The target is a DUF2155 domain-containing protein from Rhodobacterales.

Target sequence: MIRAVALALVIGGISTTASAQQVSSATGALMRGLDKVSGEIVDMEIATGGSTVFGDLRVSLTECRYPADNPAGEGFAFVQVQKISASAGQAPLFGGWMMASAPALNALDHPRYDVWVLRCKTPAAE

Starting minibinder sequence: SEEAEIIKRQMEKVKERFIKFLQSLNSELFKGLSEEKKAKLIDIQAKQYLASMSFLEELLKEVEQ

Structure prediction before any mutation:
Amino acid sequence: MIRAVALALVIGGISTTASAQQVSSATGALMRGLDKVSGEIVDMEIATGGSTVFGDLRVSLTECRYPADNPAGEGFAFVQVQKISASAGQAPLFGGWMMASAPALNALDHPRYDVWVLRCKTPAAE
Amino acid sequence: SEEAEIIKRQMEKVKERFIKFLQSLNSELFKGLSEEKKAKLIDIQAKQYLASMSFLEELLKEVEQ
């Protein structure tokens, strides 16, 4: 279990890597977007440090961390969501950590679109 | 405890998000959306709510014991 890391996220931030649980950084994340008005669902593979467009939003991934002993079962993604038309320096619509196992915990609050992390990209054997 | 109160507050936020979504289904934004599409949206949102609430309930149980 990664209870200490999860508790730190719930209480107010990732303050430490002092947990006994090992966490690795991934090269990207698989994310999902939902347009609630049209019913469209889109899976988005985003490289760490990269972004993609979904509807009129730009979804950016700064980091995806996963527990070394359960890389497919849990993921923590640091995500920013902006309007695609946003000016430089304009505050994003969302900025923070998303948790794959608890997608409603720290969610984008948007009347039309929903975006969440499914998992971190982990090294494959091939 | 302080941790328990924070967790309970997060549970209320998750619950409020789901209730707001259900209420929004009667809004003008979703006018004309088919019953099939509404059912799919509800299923997706309900699964997110249940997973997130289950996580918070387990965390609360550990903090209170």

All structures and effects on binding described here are computed predictions, not measurements.

The first mutant is L41→E/Q48→D/E62→Q, all in the binder's second helix. In the parent, the best design so far, L41 lies against target L34 and K36, Q48 rests on target P103, and E62 forms a salt bridge with target R3. The predicted effect is negative. No reliable bound structure emerges, so the edits cannot be judged separately. Placing acids against largely nonpolar surfaces could be costly, as could giving up the salt bridge.

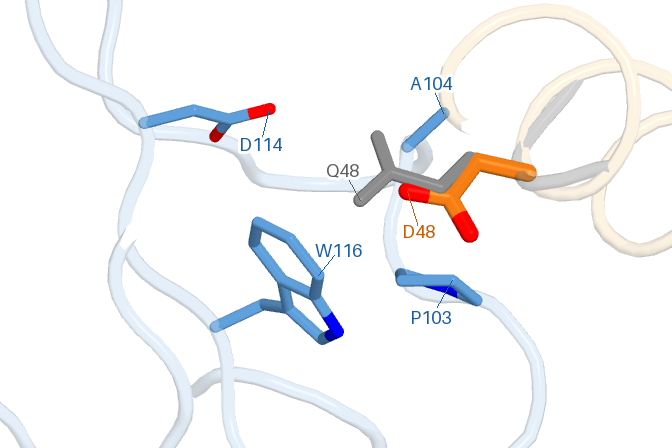
Q48→D overlaid on the parent's pose near target P103, A104, D114 and W116, with the old side chain gray, the new one orange and target residues blue. The close-ups each come from a single predicted structure, whose polar contacts are dashed; only those that persist from model to model count as bonds in the text.

The edit Q10→L replaces a glutamine in the binder's first helix that leans on target L105. This mutant scores far above the parent and takes its place. The leucine touches both V10 and L105 of the target, and binder L59 gains a contact with target R3. Leucine probably suits these hydrophobic neighbours because it can be buried without stripping water from a polar amide.

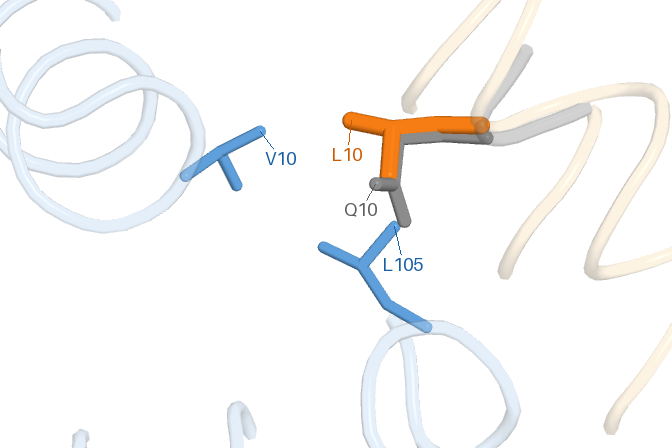
Q10→L beside target V10 and L105.

In the second helix, L59→M alters a binder residue that now touches target R3 and L7. The ranking is about the same, and the parent is kept. Methionine holds on to R3 but loses L7, which suggests that the L7 contact contributes little.

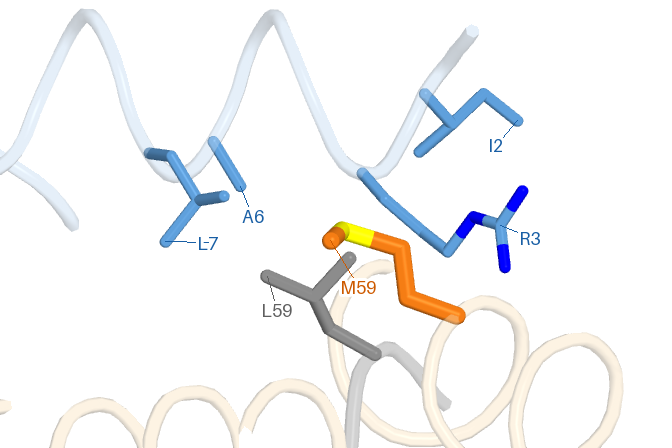
L59→M with target I2, R3, A6 and L7.

Binder R17, in the first helix, lies against target A107 and forms a salt bridge with target D114. With R17→L, the modelled interaction gets much weaker, and the binder has no dependable placement. Arginine offers both a long aliphatic stem and a charged tip. Leucine is shorter and cannot pair with aspartate, so the loss of reach and charge is the likely cause.

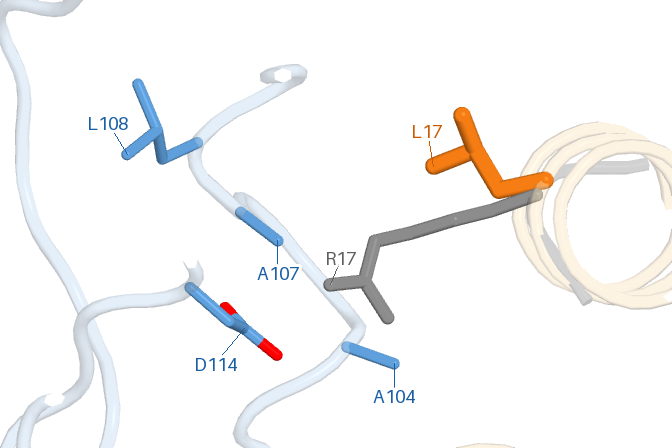
R17→L overlaid on the parent's pose near target A104, A107, L108 and D114.

Q48→F puts an aromatic ring where the binder's glutamine meets target P103. It ranks far worse than the parent. The predicted complex is too uncertain to read contacts from, but a rigid, bulky ring may not fit the space that a slender, flexible side chain occupies.

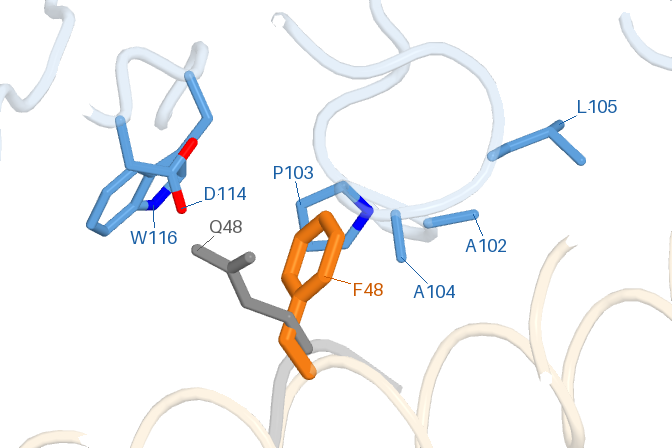
Q48→F overlaid on the parent's pose near target A102 to L105, D114 and W116.

The mutant L29→P/F30→I/L33→F changes the loop between the binder's helices. L29 touches target V37, P111 and R112, F30 sits against target K36 and V37, and L33 only grazes that same pair. The result scores below the parent. F33 now reaches target V37, S38 and G39, but P29 retains only V37 and I30 scarcely meets K36. Elsewhere, binder F21 and L41 lose target K36, while binder K40 and I44 gain target I41. Losing the broad coverage at positions 29 and 30 may outweigh the gains, although no single edit can be blamed.

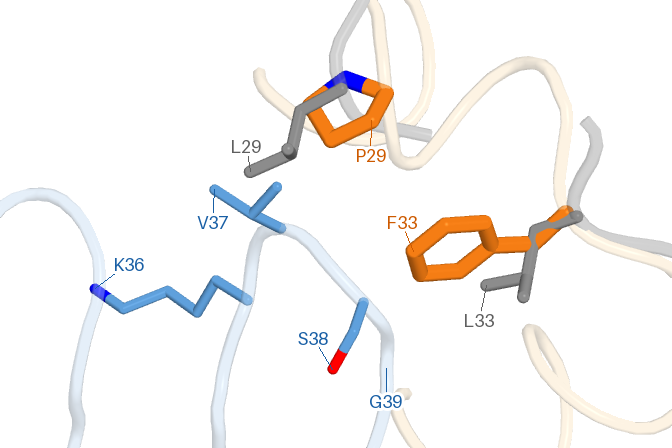
L29→P and L33→F near target K36 to G39, with the parent overlaid on the mutant's pose.

F21→I/N26→D/L33→T combines two edits in the binder's first helix with one in its loop. F21 rests on target K36, N26 has no lasting target contact, and L33 brushes target K36 and V37. The modelled interaction gets stronger, and all three edits are carried forward. I21 hardly touches K36 and D26 stays off the target, but T33 forms a hydrogen bond to the backbone of V37. Binder K37 also gains packing on target S38, and Q48 on target W116, while binder L41 loses target L34. Trading a glancing contact for a hydrogen bond is a plausible benefit, though the threonine is not tested alone.

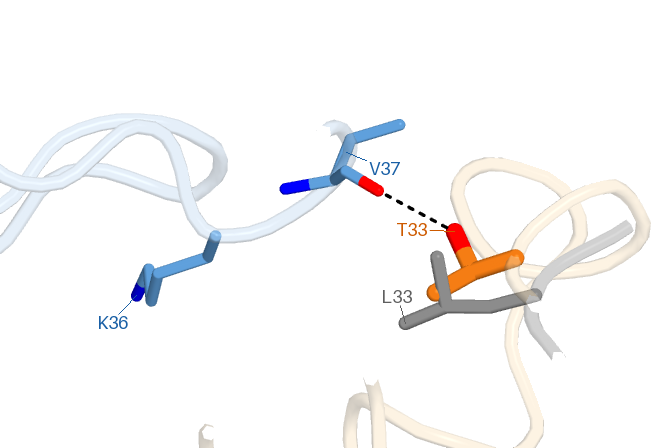
L33→T beside target K36 and V37.

In I6→V/K20→Q/F55→H, the affected binder residues are spread over both helices. I6 touches target I11, K20 pairs with target D109, and F55 covers target A6, M99 and A102. This mutant ranks worse. Neither V6 nor Q20 keeps a steady contact, and H55 retains M99 and A102 but not A6. A shorter hydrophobic side chain, a missing salt bridge and a more polar ring could each account for part of the decline.

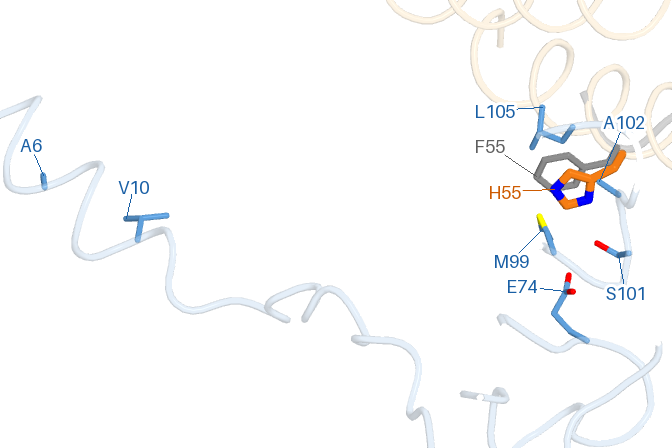
F55→H among target A6, V10, E74, M99, S101, A102 and L105.

L41→V shortens a residue in the binder's second helix that at this stage touches only target K36. The predicted effect is positive, and the mutant becomes the parent. Despite its smaller size, valine contacts both L34 and K36 of the target. Binder I44 gains target I41 and Q48 gains a hydrogen bond to target D114, although binder K37 loses its bond to the backbone of target S38. A compact hydrophobic residue probably lets the helix settle more snugly against the target.

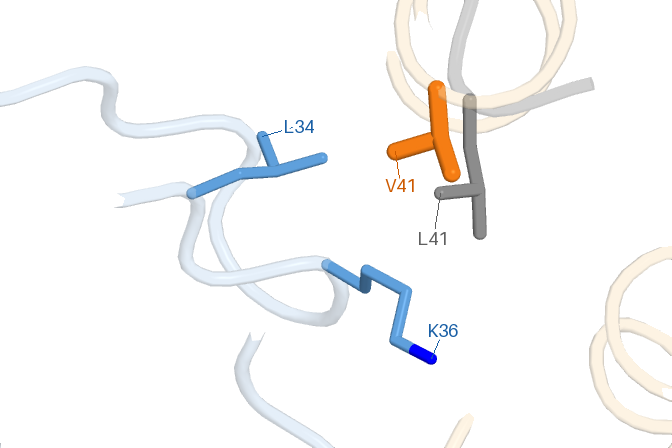
L41→V beside target L34 and K36.

Back in the binder's loop, F30→W enlarges the ring that lies against target K36 and V37. The mutant scores far below the parent. Tryptophan keeps K36 but loses V37, and a new contact between binder L59 and target L7 does not compensate. The fused rings may be the wrong shape to sit against both target residues at once.

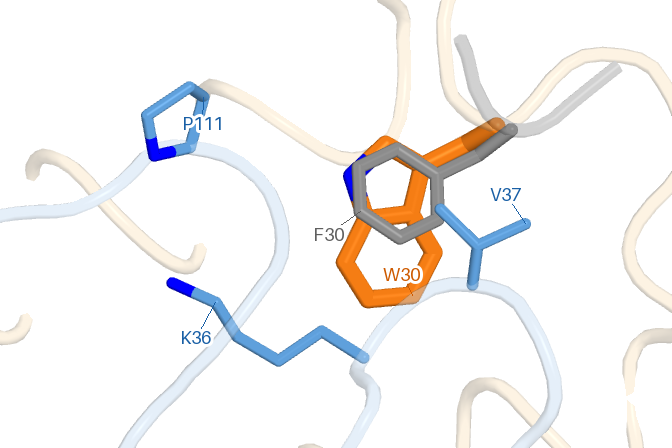
F30→W near target K36, V37 and P111.

Binder Q48 now touches target P103 and W116 and forms a hydrogen bond with target D114. The edit Q48→M leaves the modelled interaction essentially unchanged and is not adopted. Methionine preserves the packing without the hydrogen bond, while binder R17 gains a bond to the backbone of target L108. Set beside the phenylalanine result, obtained in an earlier parent, this suggests that a long, flexible shape matters more here than the amide.

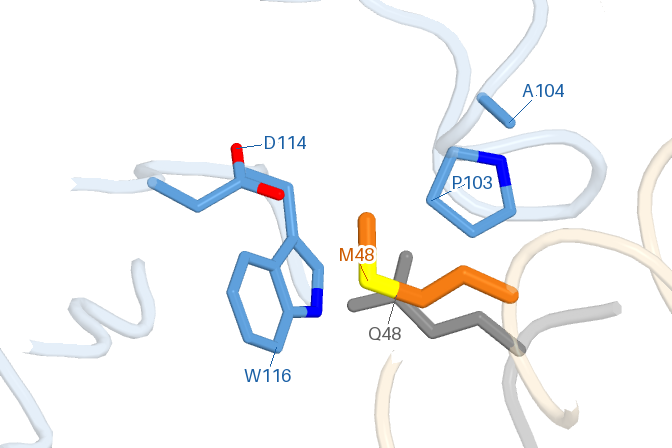
Q48→M with target P103, A104, D114 and W116.

V14→A/I21→K/F30→W alters the binder's first helix and loop. V14 rests on target A104, I21 skims target K36, and F30 contacts target K36 and V37. The predicted effect is strongly negative. A14 barely reaches A104, and W30 again loses V37. K21 forms a salt bridge with target D114, but binder R17 and Q48 both lose their bonds to that aspartate, so the lysine seems to displace existing partners. Since F30→W alone ranks far worse, the share of the other edits is unclear.

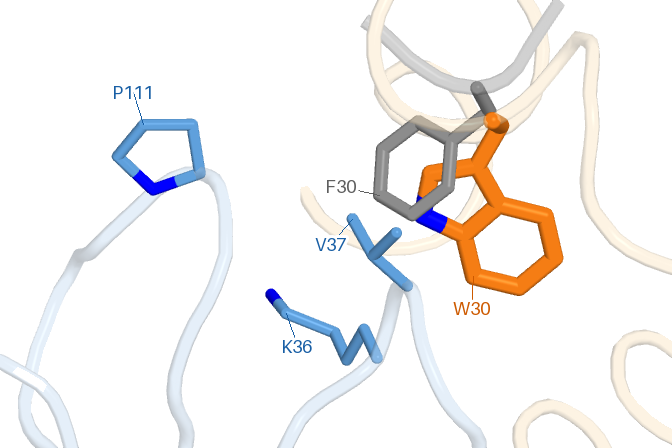
F30→W, as part of the triple mutant, near target K36, V37 and P111.

F30→Y adds a hydroxyl to the binder ring that covers target K36 and V37. It scores level with the parent, which stays. Tyrosine keeps both contacts and adds a hydrogen bond to the backbone of target P111. Retaining the six-membered ring appears to preserve the fit, while the new bond may only repay the cost of removing water from the hydroxyl.

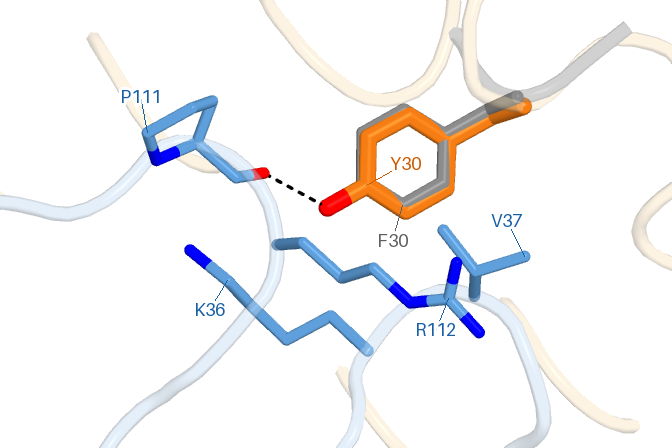
F30→Y with target K36, V37, P111 and R112.

The mutant M11→Q/T33→L/V41→L changes a first-helix residue with no steady target contact and restores two of the binder's original leucines. In the parent, T33 bonds to the backbone of target V37, and V41 touches target L34 and K36. The modelled interaction gets much weaker. Q11 makes no lasting contact, L33 cannot form the hydrogen bond, and L41 loses L34. Binder Q48 also loses its bond to target D114, and a new salt bridge from binder E58 to target R3 does not make up the difference. This fits the earlier gains with T33 and V41, though an effect of Q11 cannot be excluded.

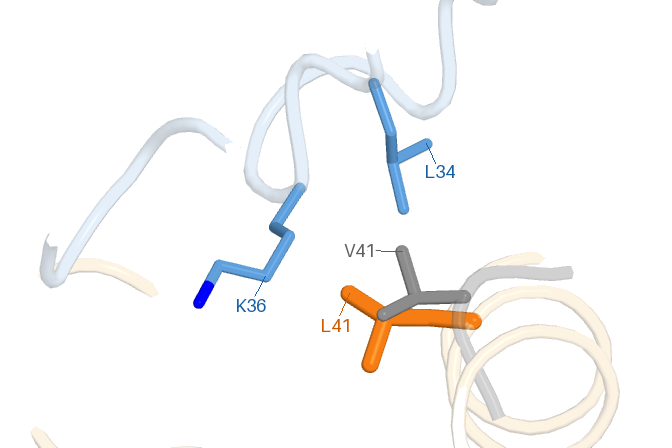
V41→L beside target L34 and K36.

R17→I/L29→M/K40→N spans both binder helices and the loop. R17 contacts target A107 and D114, L29 lies on target V37, P111 and R112, and K40 touches target I41 while bonding to the backbone of target G39. The mutant ranks far worse. The binder is modelled in a different position, where none of the new residues keeps hold of the target. Removing the arginine may be enough to explain this, given R17→L, but the other edits could contribute.

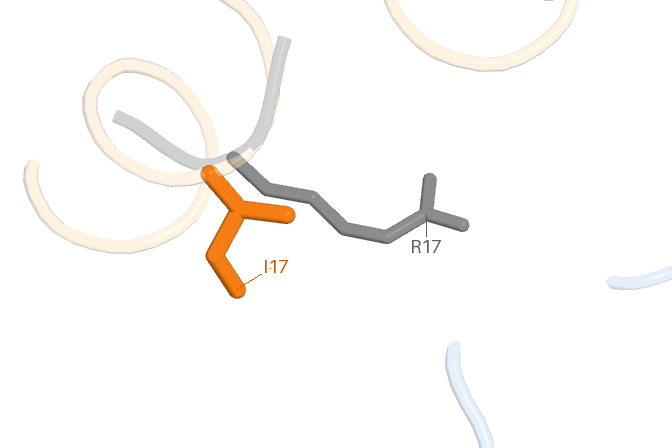
R17→I with the parent overlaid on the mutant's pose and no target residue close enough to draw.

With V14→Y/R17→I/L29→E, the binder changes at the valine on target A104, the arginine paired with target D114, and the leucine on target V37, P111 and R112. It scores far below the parent, and no credible binding arrangement is found. The arginine is again missing. Tyrosine may also crowd A104, and glutamate is a poor chemical match for valine and proline, but these effects cannot be separated.

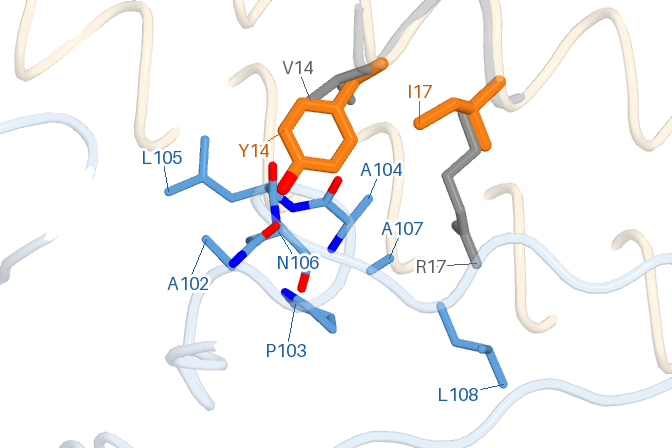
V14→Y and R17→I overlaid on the parent's pose near target A102 to L108.

Q45→E/A51→P/S52→A lies wholly within the binder's second helix. Q45 forms a hydrogen bond with target D114, A51 lightly touches target S101 and P103, and S52 sits on target A102 and A104, bonding to the backbone of the latter. The predicted effect is about neutral, so the parent is retained. E45 touches target L34 and D114, bringing like charges together. P51 grazes target S101 and A102, and A52 packs on target A104 and L105 without the hydrogen bond. Binder Q48 switches its hydrogen bond from target D114 to W116. Charge repulsion and a proline in a helix would usually be costly, and the contacts do not clearly explain why they are tolerated.

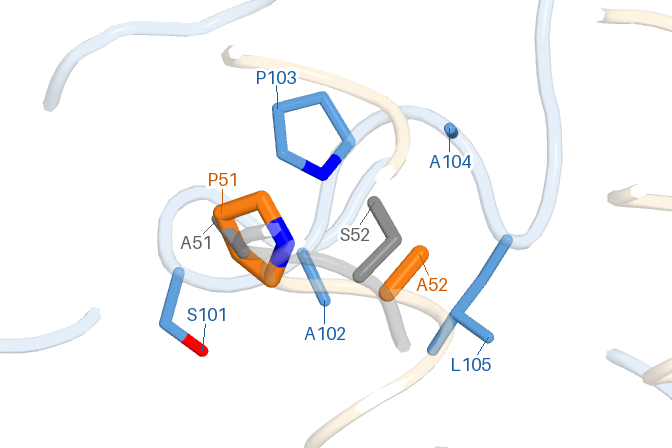
S52→A and A51→P along target S101 to L105.

A51→S adds a hydroxyl to the binder alanine that just reaches target S101 and P103. The mutant ranks about the same and is not carried forward. Serine forms a hydrogen bond to the backbone of target S101, but at such a lightly touching position, that bond may be worth no more than one to water.

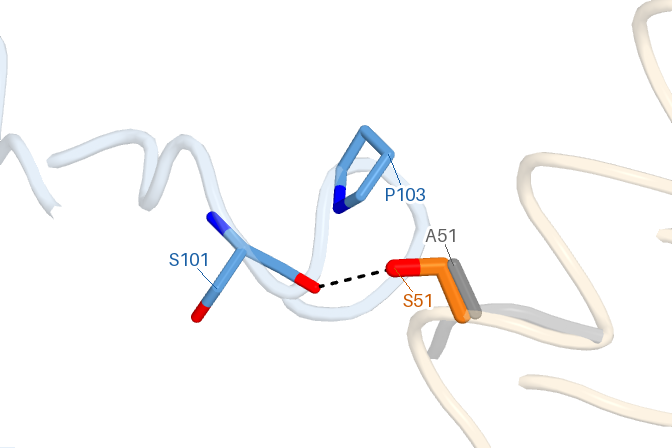
A51→S near target S101 and P103.

The best design overall carries Q10→L/F21→I/N26→D/L33→T/L41→V. It ranks far better than the starting minibinder, and its interface is predicted with confidence.

Final sequence: SEEAEIIKRLMEKVKERFIKILQSLDSELFKGTSEEKKAKVIDIQAKQYLASMSFLEELLKEVEQ

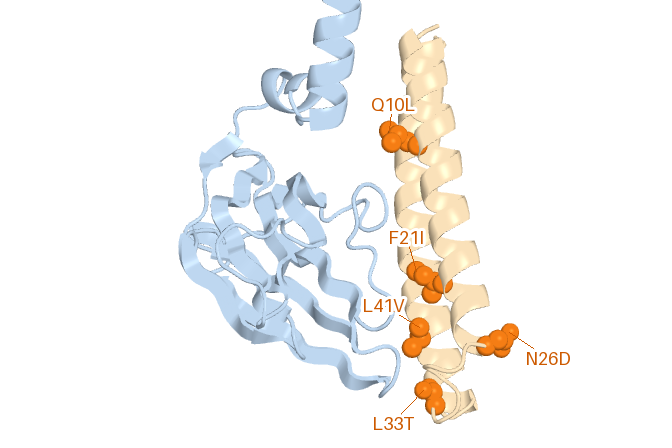
The whole final complex, with the target pale blue, the binder pale orange and side chains that differ from the start as orange spheres.

The predictions favor a binder that combines well-fitted hydrophobic side chains with a few polar anchors. In the first helix, they favor leucine at position 10 against target L105 and arginine at 17 to pair with target D114. V14 on target A104 and K20 opposite target D109 also appear useful, though they are only changed alongside other residues. In the binder's loop, position 30 suits phenylalanine or tyrosine against target K36 and V37, flanked by L29 for packing and T33 for a backbone hydrogen bond. In the second helix, the preference is for a compact valine at 41 against target L34 and K36, and a flexible glutamine or methionine at 48 against target P103 and W116. Binder F55 covers target M99, A102 and L105, while positions 51 and 59 tolerate the changes tried.

The predictions weigh most clearly against replacing binder R17 with an aliphatic residue, and against tryptophan at 30 or phenylalanine at 48. Acids at 41 and 48 are suspect on less direct evidence. Additional hydrogen bonds do not reliably strengthen the modelled interaction, so the fit of each side chain is the better guide.